Side-chain replacements in a minibinder for a NIPSNAP protein

The target is a NIPSNAP protein from Micromonosporaceae.

Target sequence: MIAEFRTYRCAAADLDRLAARLHAAAVPVLTDLGAEVLGPWNRIRPEGGELRYVVHWRDAAHQEQGWLEFARDRRWIEARRSPIAITIDRDVWSV

Starting binder: SERERELRELLEFAAEVLKAIERSGKNSKLFRFYFKIFSKDFDDFSEDMSEEEKKSENGKKLEFLLKKFKKKLKQ

Predicted starting complex, target first:
């Protein structure tokens, strides 16, 4: 199993909209692709908004194909028509 | 308050993680992964916790969940 820890950083003013996008679009799409999503945990830091969550994948092939299909899913494409500037950190473990 | 919101969200995340670990059947690598996440978050949050926050219902829940994580780490 692959555990993928993701940290999104954005402007503090964008955090609520980013969290809503995750809940409304990203989580349903990832779940339909057979992944399990834990979180998110949201907080405001001095440097801005922080959103963190974990994705469980069956294996590395599922992870790779899952992100490719996620990027093409109509629900995610529609959600990101209102862009949010983010940076993403990932910590990926084979567990 | 913002601190109350942060504590509540941390508790929800911790509860989800414990359920996932139980479903995994004591997967030690998965547990170590999540312990790393929670140790850092708990330490960051608790650095400035007041005695009032520590004695609050949600503060006590966080301490209880952390104890459960530490106990499972020893197994």
């Amino acid at each position: 199993m692959i555990a993928e820890f993701r940290t999104y950083r954005c402007a503090a003013a964008d955090l609520d909209r980013l969290a809503a996008r995750l809940h409304a679009a990203a989580v349903p799409v990832l779940t339909d692709l057979g992944a399990e999503v834990l979180g998110p945990w949201n907080r405001i830091r001095p440097e801005g908004g922080e959103l963190r969550y974990v994705v469980h994948w069956r294996d590395a092939a599922h992870q790779e194909q899952g992100w490719l299909e996620f990027a093409r899913d109509r629900r995610w494409i529609e959600a990101r028509r209102s862009p949010i500037a983010i940076t993403i950190d990932r910590d990926v473990w084979s567990v | 308050s913002e601190r109350e919101r942060e504590l509540r969200e941390l508790l929800e995340f911790a509860a989800e993680v414990l359920k996932a670990i139980e479903r995994s059947g004591k997967n030690s690598k998965l547990f170590r992964f999540y312990f790393k996440i929670f140790s850092k978050d708990f330490d960051d949050f608790s650095e400035d916790m007041s005695e009032e926050e520590k004695k609050s219902e949600n503060g006590k829940k966080l301490e209880f969940l952390l104890k459960k994580f530490k106990k499972k780490l020893k197994q």

Every structure and binding verdict here is a computed prediction, not a measurement.

Q: Is the binder replacement V17A beneficial, detrimental or neutral?

A: Strongly beneficial, by prediction. In the binder's first helix, Val17 makes no steady target contact, while Ala17 just grazes the target's Leu38. So slight a contact explains little, though a smaller, helix-friendly residue may let the binder settle better. This design becomes the parent sequence.

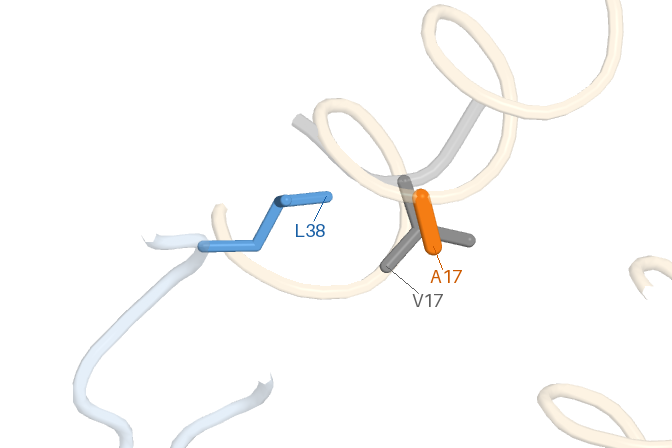
V17A beside target Leu38, with the old side chain gray, the new one orange and the target blue. Dashes in these pictures mark polar contacts in a single prediction; the description keeps to bonds found in a majority of the models.

Q: Should the E2R and Y34H variant keep, gain or lose binding?

A: It is expected to gain binding. Binder Glu2 only brushes target Ile44, whereas Arg2 packs against it, hydrogen-bonds to Asn42 and forms a salt bridge with Asp16. In the second helix, binder His34 keeps the tyrosine's hydrogen bond to target His56 but leaves Val54. The new charge pairing plausibly helps, though neither replacement is tested alone. Both join the parent sequence.

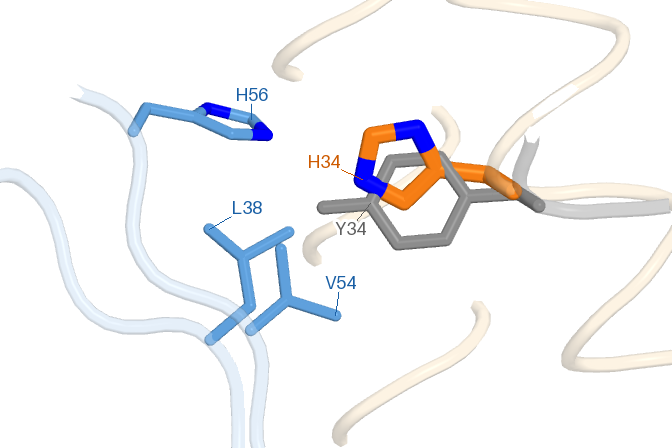
Y34H with target Leu38, Val54 and His56.

Q: Quick question: does E9Q improve binding?

A: No, predicted binding is far worse. Like Glu9, binder Gln9 rests on target Trp41 and hydrogen-bonds to Asn42, so its own contacts do not explain the drop. The missing negative charge may matter, as may binder Arg2 losing its bond to target Asn42. The parent sequence stays.

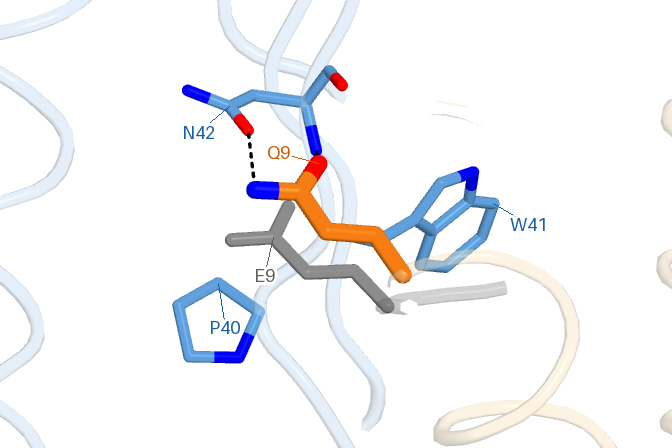
E9Q with target Pro40, Trp41 and Asn42.

Q: How do L10F, L30E and K36T affect the bound state?

A: The modelled complex is greatly destabilised. The binder shifts, and the three positions lose their respective target partners: Trp41, Met1 with Val95, and Asp91. A charge at a hydrophobic contact and a broken salt bridge are both plausible costs. None is kept.

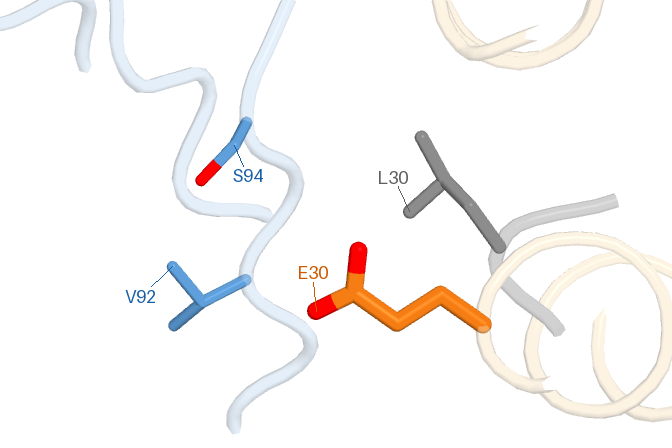
L30E with target Val92 and Ser94, the old binder laid onto the new pose.

Q: Which label fits E9Q with L30M: beneficial, detrimental or neutral?

A: Strongly detrimental in the prediction. Binder Met30 retains the leucine's contacts with target Met1 and Val95 and adds His56, while binder Gln9 keeps the glutamate's partners. E9Q alone already causes a large drop, so methionine need not be at fault. Both are dropped.

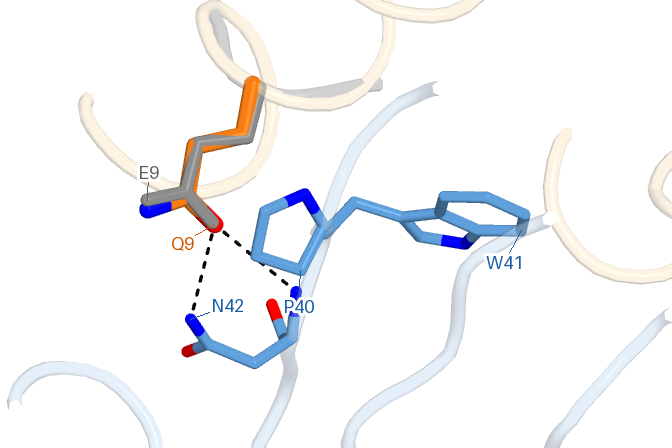
E9Q beside target Pro40, Trp41 and Asn42.

Q: Is a design with R2Y, E9M and I37L expected to keep, gain or lose binding?

A: It is expected to lose a great deal. Binder Tyr2 still meets target Ile44 but gives up Asp16 and Asn42. Binder Met9 keeps target Trp41 without bonding to Asn42, and binder Leu37 keeps target Phe5 but loses Trp41. Stripping polar links from the first helix may be the main cost. The parent sequence stands.

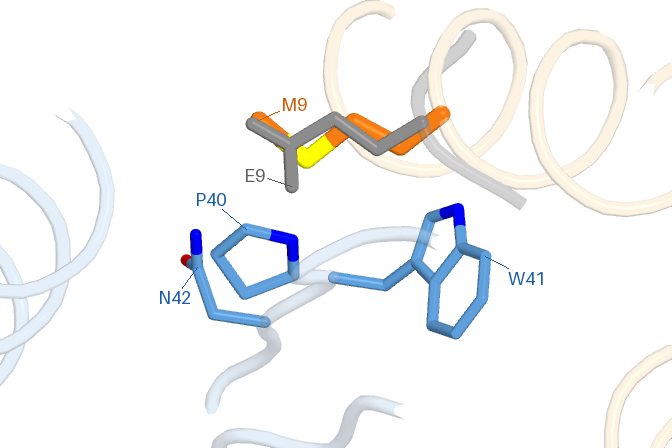
E9M with target Pro40, Trp41 and Asn42.

Q: Do N27H and F45N make the binder bind better?

A: No, it is predicted to bind much worse. In a binder loop, His27 loses the asparagine's hydrogen bond to the backbone of target Val95. Binder Phe45 lies against target Arg43, which the smaller Asn45 hardly reaches. Either loss could matter, and neither replacement is kept.

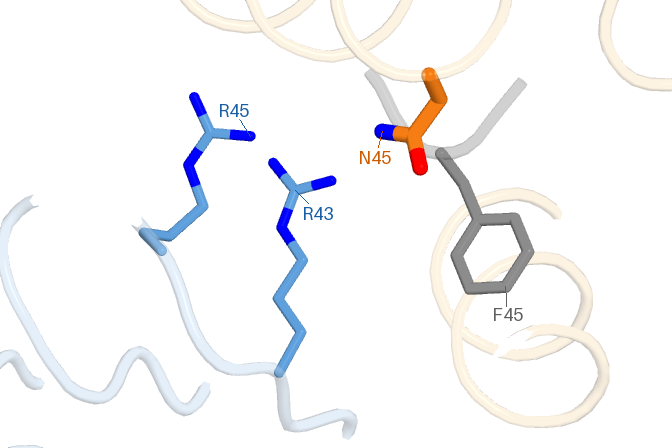
F45N with target Arg43 and Arg45.

Q: What do R23M and K36W do to the bound state?

A: They severely destabilise it in the model, and are discarded. Binder Arg23 and Lys36 form salt bridges with target Glu36 and Asp91, respectively, which uncharged side chains cannot reproduce. That is a likely cost, but the variant cannot be placed reliably enough to read its contacts.

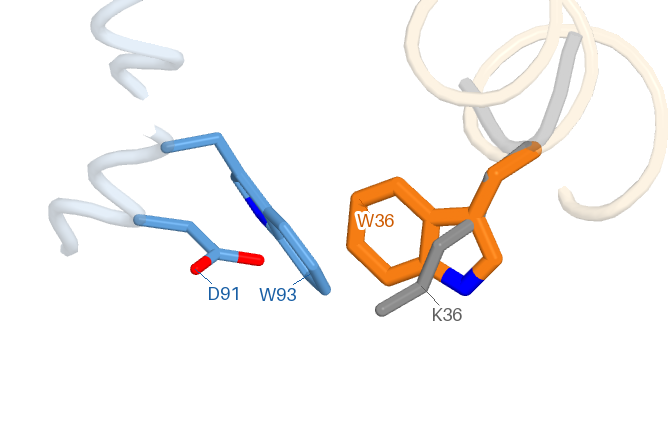
K36W with target Asp91 and Trp93.

Q: Are E6I, A20P and F33Y together beneficial, detrimental or neutral?

A: Highly detrimental, as computed, with no trustworthy binding position. In the parent sequence, which stays, Glu6 bonds to the backbone of target Ile44, Ala20 skims the target, and binder Phe33 covers a strand patch including target Phe5 and Trp93. Proline could disrupt the first helix, but this design cannot separate the three effects.

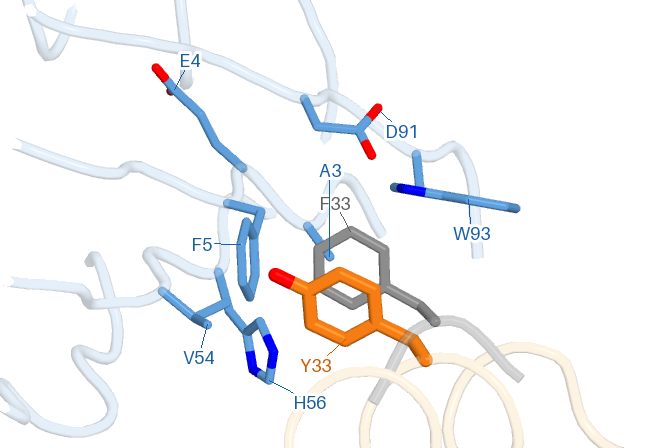
F33Y with target Ala3, Phe5, Val54, Trp93 and their neighbours.

Q: Would L30D, R32L and F33A keep, gain or lose binding?

A: A large loss is expected. The binder adopts a different pose, with none of these positions in steady contact. Previously, its Leu30 meets target Met1 and Val95, its Arg32 meets target Trp93, and its Phe33 covers the strand patch. Removing so much packing probably unseats the second helix. None carries forward.

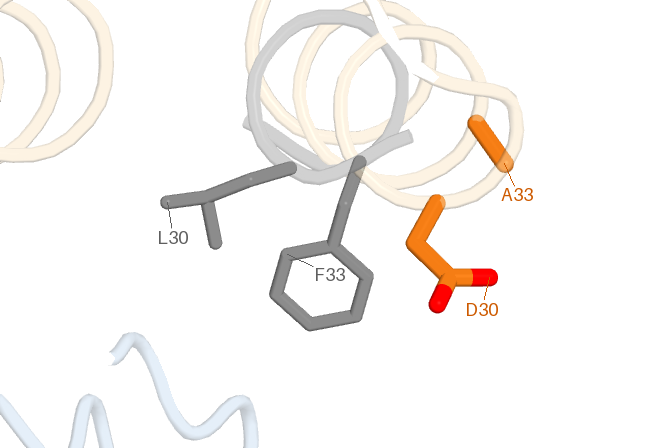
F33A and L30D, with the old binder laid onto the new pose.

Q: Does binding go up with E6T, E9Y and I37T?

A: No, predicted binding falls sharply. Binder Thr6 loses the backbone bond to target Ile44, and binder Thr37 loses target Trp41. Binder Tyr9 spreads onto target Arg43 and Arg52, hydrogen-bonding to Arg52 instead of Asn42. The broader contact apparently cannot make up for what is lost, including binder Arg2's salt bridge. The parent sequence is unchanged.

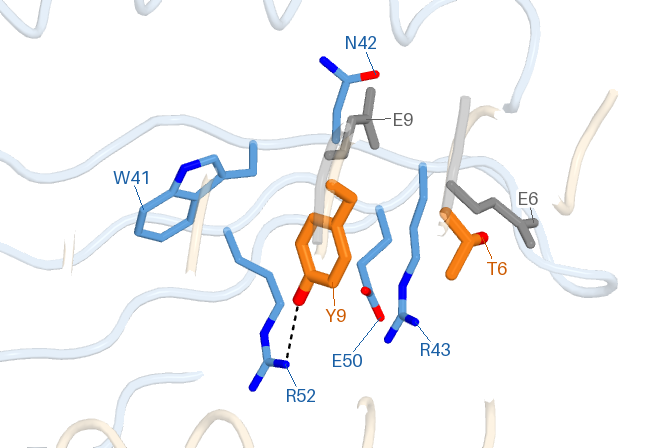
E9Y and E6T with target Trp41, Asn42, Arg43 and Arg52, the old binder laid onto the new pose.

Q: How would you characterise the bound state after R2P, E16Q and A17M?

A: Much less stable, by prediction. Binder Pro2 loses all the arginine's contacts. Binder Gln16 preserves the contacts with target Leu38 and Gly39, and binder Met17, despite its length, only grazes that leucine. The loss at position 2 is the most visible suspect, though bulk at 17 may also hurt. The design is set aside.

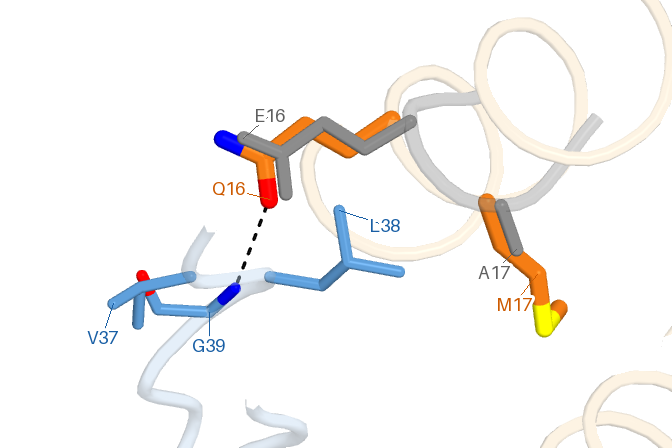
E16Q and A17M with target Val37, Leu38 and Gly39.

Q: Choose a label for E6K, L10I and D48S: beneficial, detrimental or neutral?

A: Strongly detrimental in the model, which finds no dependable pose. The parent sequence, which is retained, sets Glu6 and Asp48 against target Arg43, and Leu10 against target Trp41. Reversing one negative charge and removing another probably suits that arginine poorly.

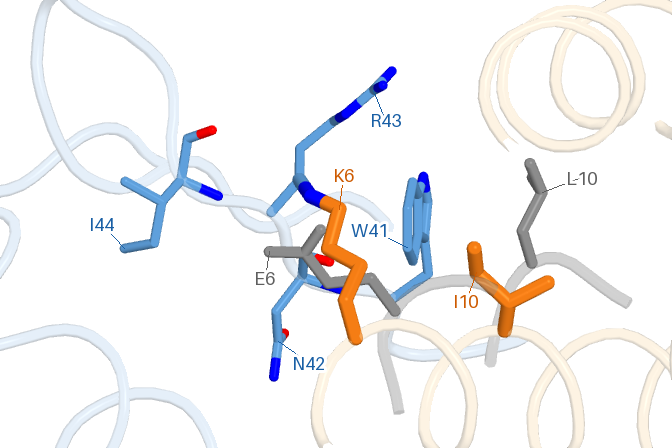
E6K and L10I with target Trp41, Asn42, Arg43 and Ile44.

Q: Should we expect L10F, E16Q and R32K to keep, gain or lose binding?

A: A gain is predicted. Binder Gln16 keeps the glutamate's backbone bond to target Gly39 and adds one to Val37, plausibly because an amide can donate hydrogen bonds as well as accept them. Binder Phe10 and Lys32 maintain the packing against target Trp41 and Trp93, respectively. No single replacement can take the credit, and all three enter the parent sequence.

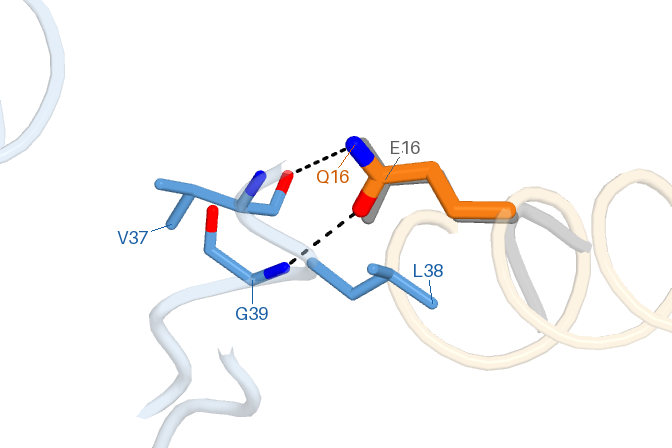
E16Q with target Val37, Leu38 and Gly39.

Q: Does F33Y on its own improve binding?

A: No, predicted binding stays about the same. Binder Tyr33 gains hydrogen bonds to the backbone of target Ala3, Phe5 and Asp91, but gives up packing on Glu4 and Val54. The changes may cancel out. This tolerance suggests that E6I or A20P drives the earlier loss involving F33Y, although the parent sequence differs. The binder keeps Phe33.

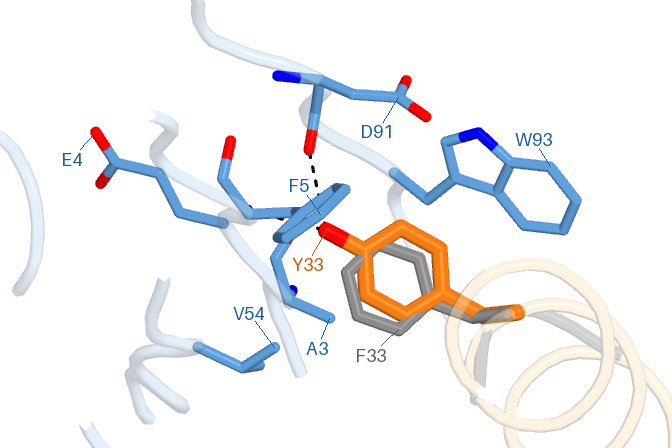
F33Y with target Ala3, Glu4, Phe5, Val54, Asp91 and Trp93.

Q: What is the impact of E6D, A17T and K32M on the bound state?

A: It is predicted to be greatly destabilised. The shorter binder Asp6 touches target Asn42 in place of Arg43 and Ile44, hinting that reach matters as well as charge. Binder Met32 loses target Trp93, while binder Thr17 still only brushes target Leu38 and restores a valine-like branch. Any of these could contribute, and none is kept.

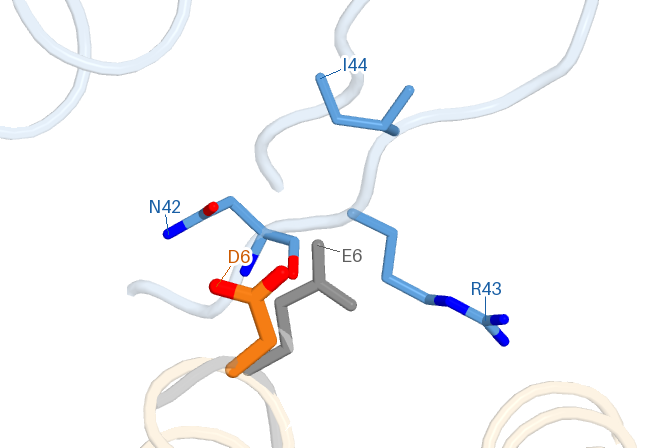
E6D with target Asn42, Arg43 and Ile44.

Q: Is the combination A20V, H34Y and D41T beneficial, detrimental or neutral?

A: Detrimental, as computed. Binder Val20 and Tyr34 both add packing against target Leu38. However, binder Thr41 loses the aspartate's hydrogen bond to target Trp41 and its salt bridge with Arg52. Those polar losses may outweigh the extra packing, though the effects are not separated. The parent sequence stays.

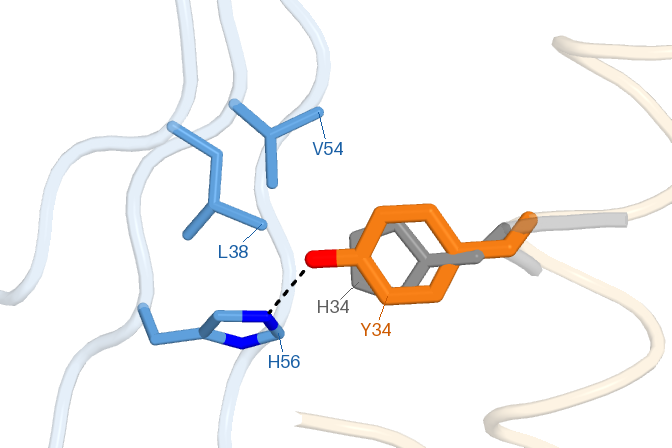
H34Y with target Leu38, Val54 and His56.

The best design overall carries E2R, L10F, E16Q, V17A, R32K and Y34H. It has a confidently modelled interface and is predicted to bind far better than the starting binder.

Final binder: SRRERELREFLEFAAQALKAIERSGKNSKLFKFHFKIFSKDFDDFSEDMSEEEKKSENGKKLEFLLKKFKKKLKQ

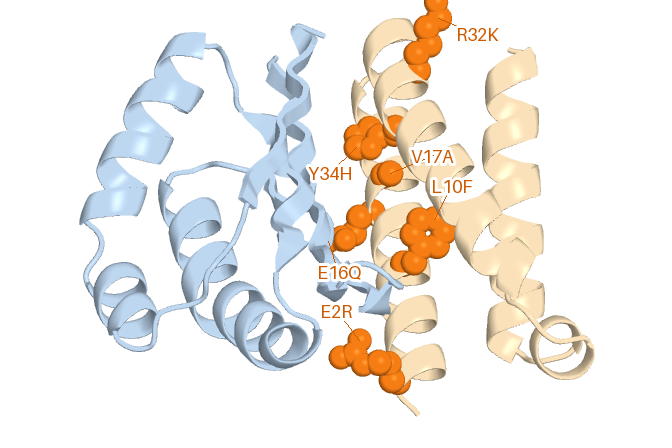
The final complex, with the target pale blue, the binder pale orange and side chains that differ from the start as orange spheres.

The predictions favor a binder that lays hydrophobic side chains from two helices across the target's strands. Binder Phe10, Phe13 and Ile37 gather around target Trp41, and binder Leu30 meets target Met1 and Val95. An aromatic ring at binder position 33, either phenylalanine or tyrosine, covers target Phe5 and Trp93. Position 17 does best as a small alanine, the only gain traced to a single replacement.

Around that core, the predictions favor matched charges. Binder Arg2 and Arg23 pair with target Asp16 and Glu36, while binder Asp41, Asp44 and Asp48 face the target's cluster of Arg43, Arg45 and Arg52. Binder Glu6, Glu9, Gln16 and His34 supply hydrogen bonds, and at position 9 even glutamine is costly.

On the less certain evidence of combined replacements, the predictions argue against an acid at binder position 30, a small residue at 33 or 45, proline in the first helix, and giving up salt bridges for extra hydrophobic bulk.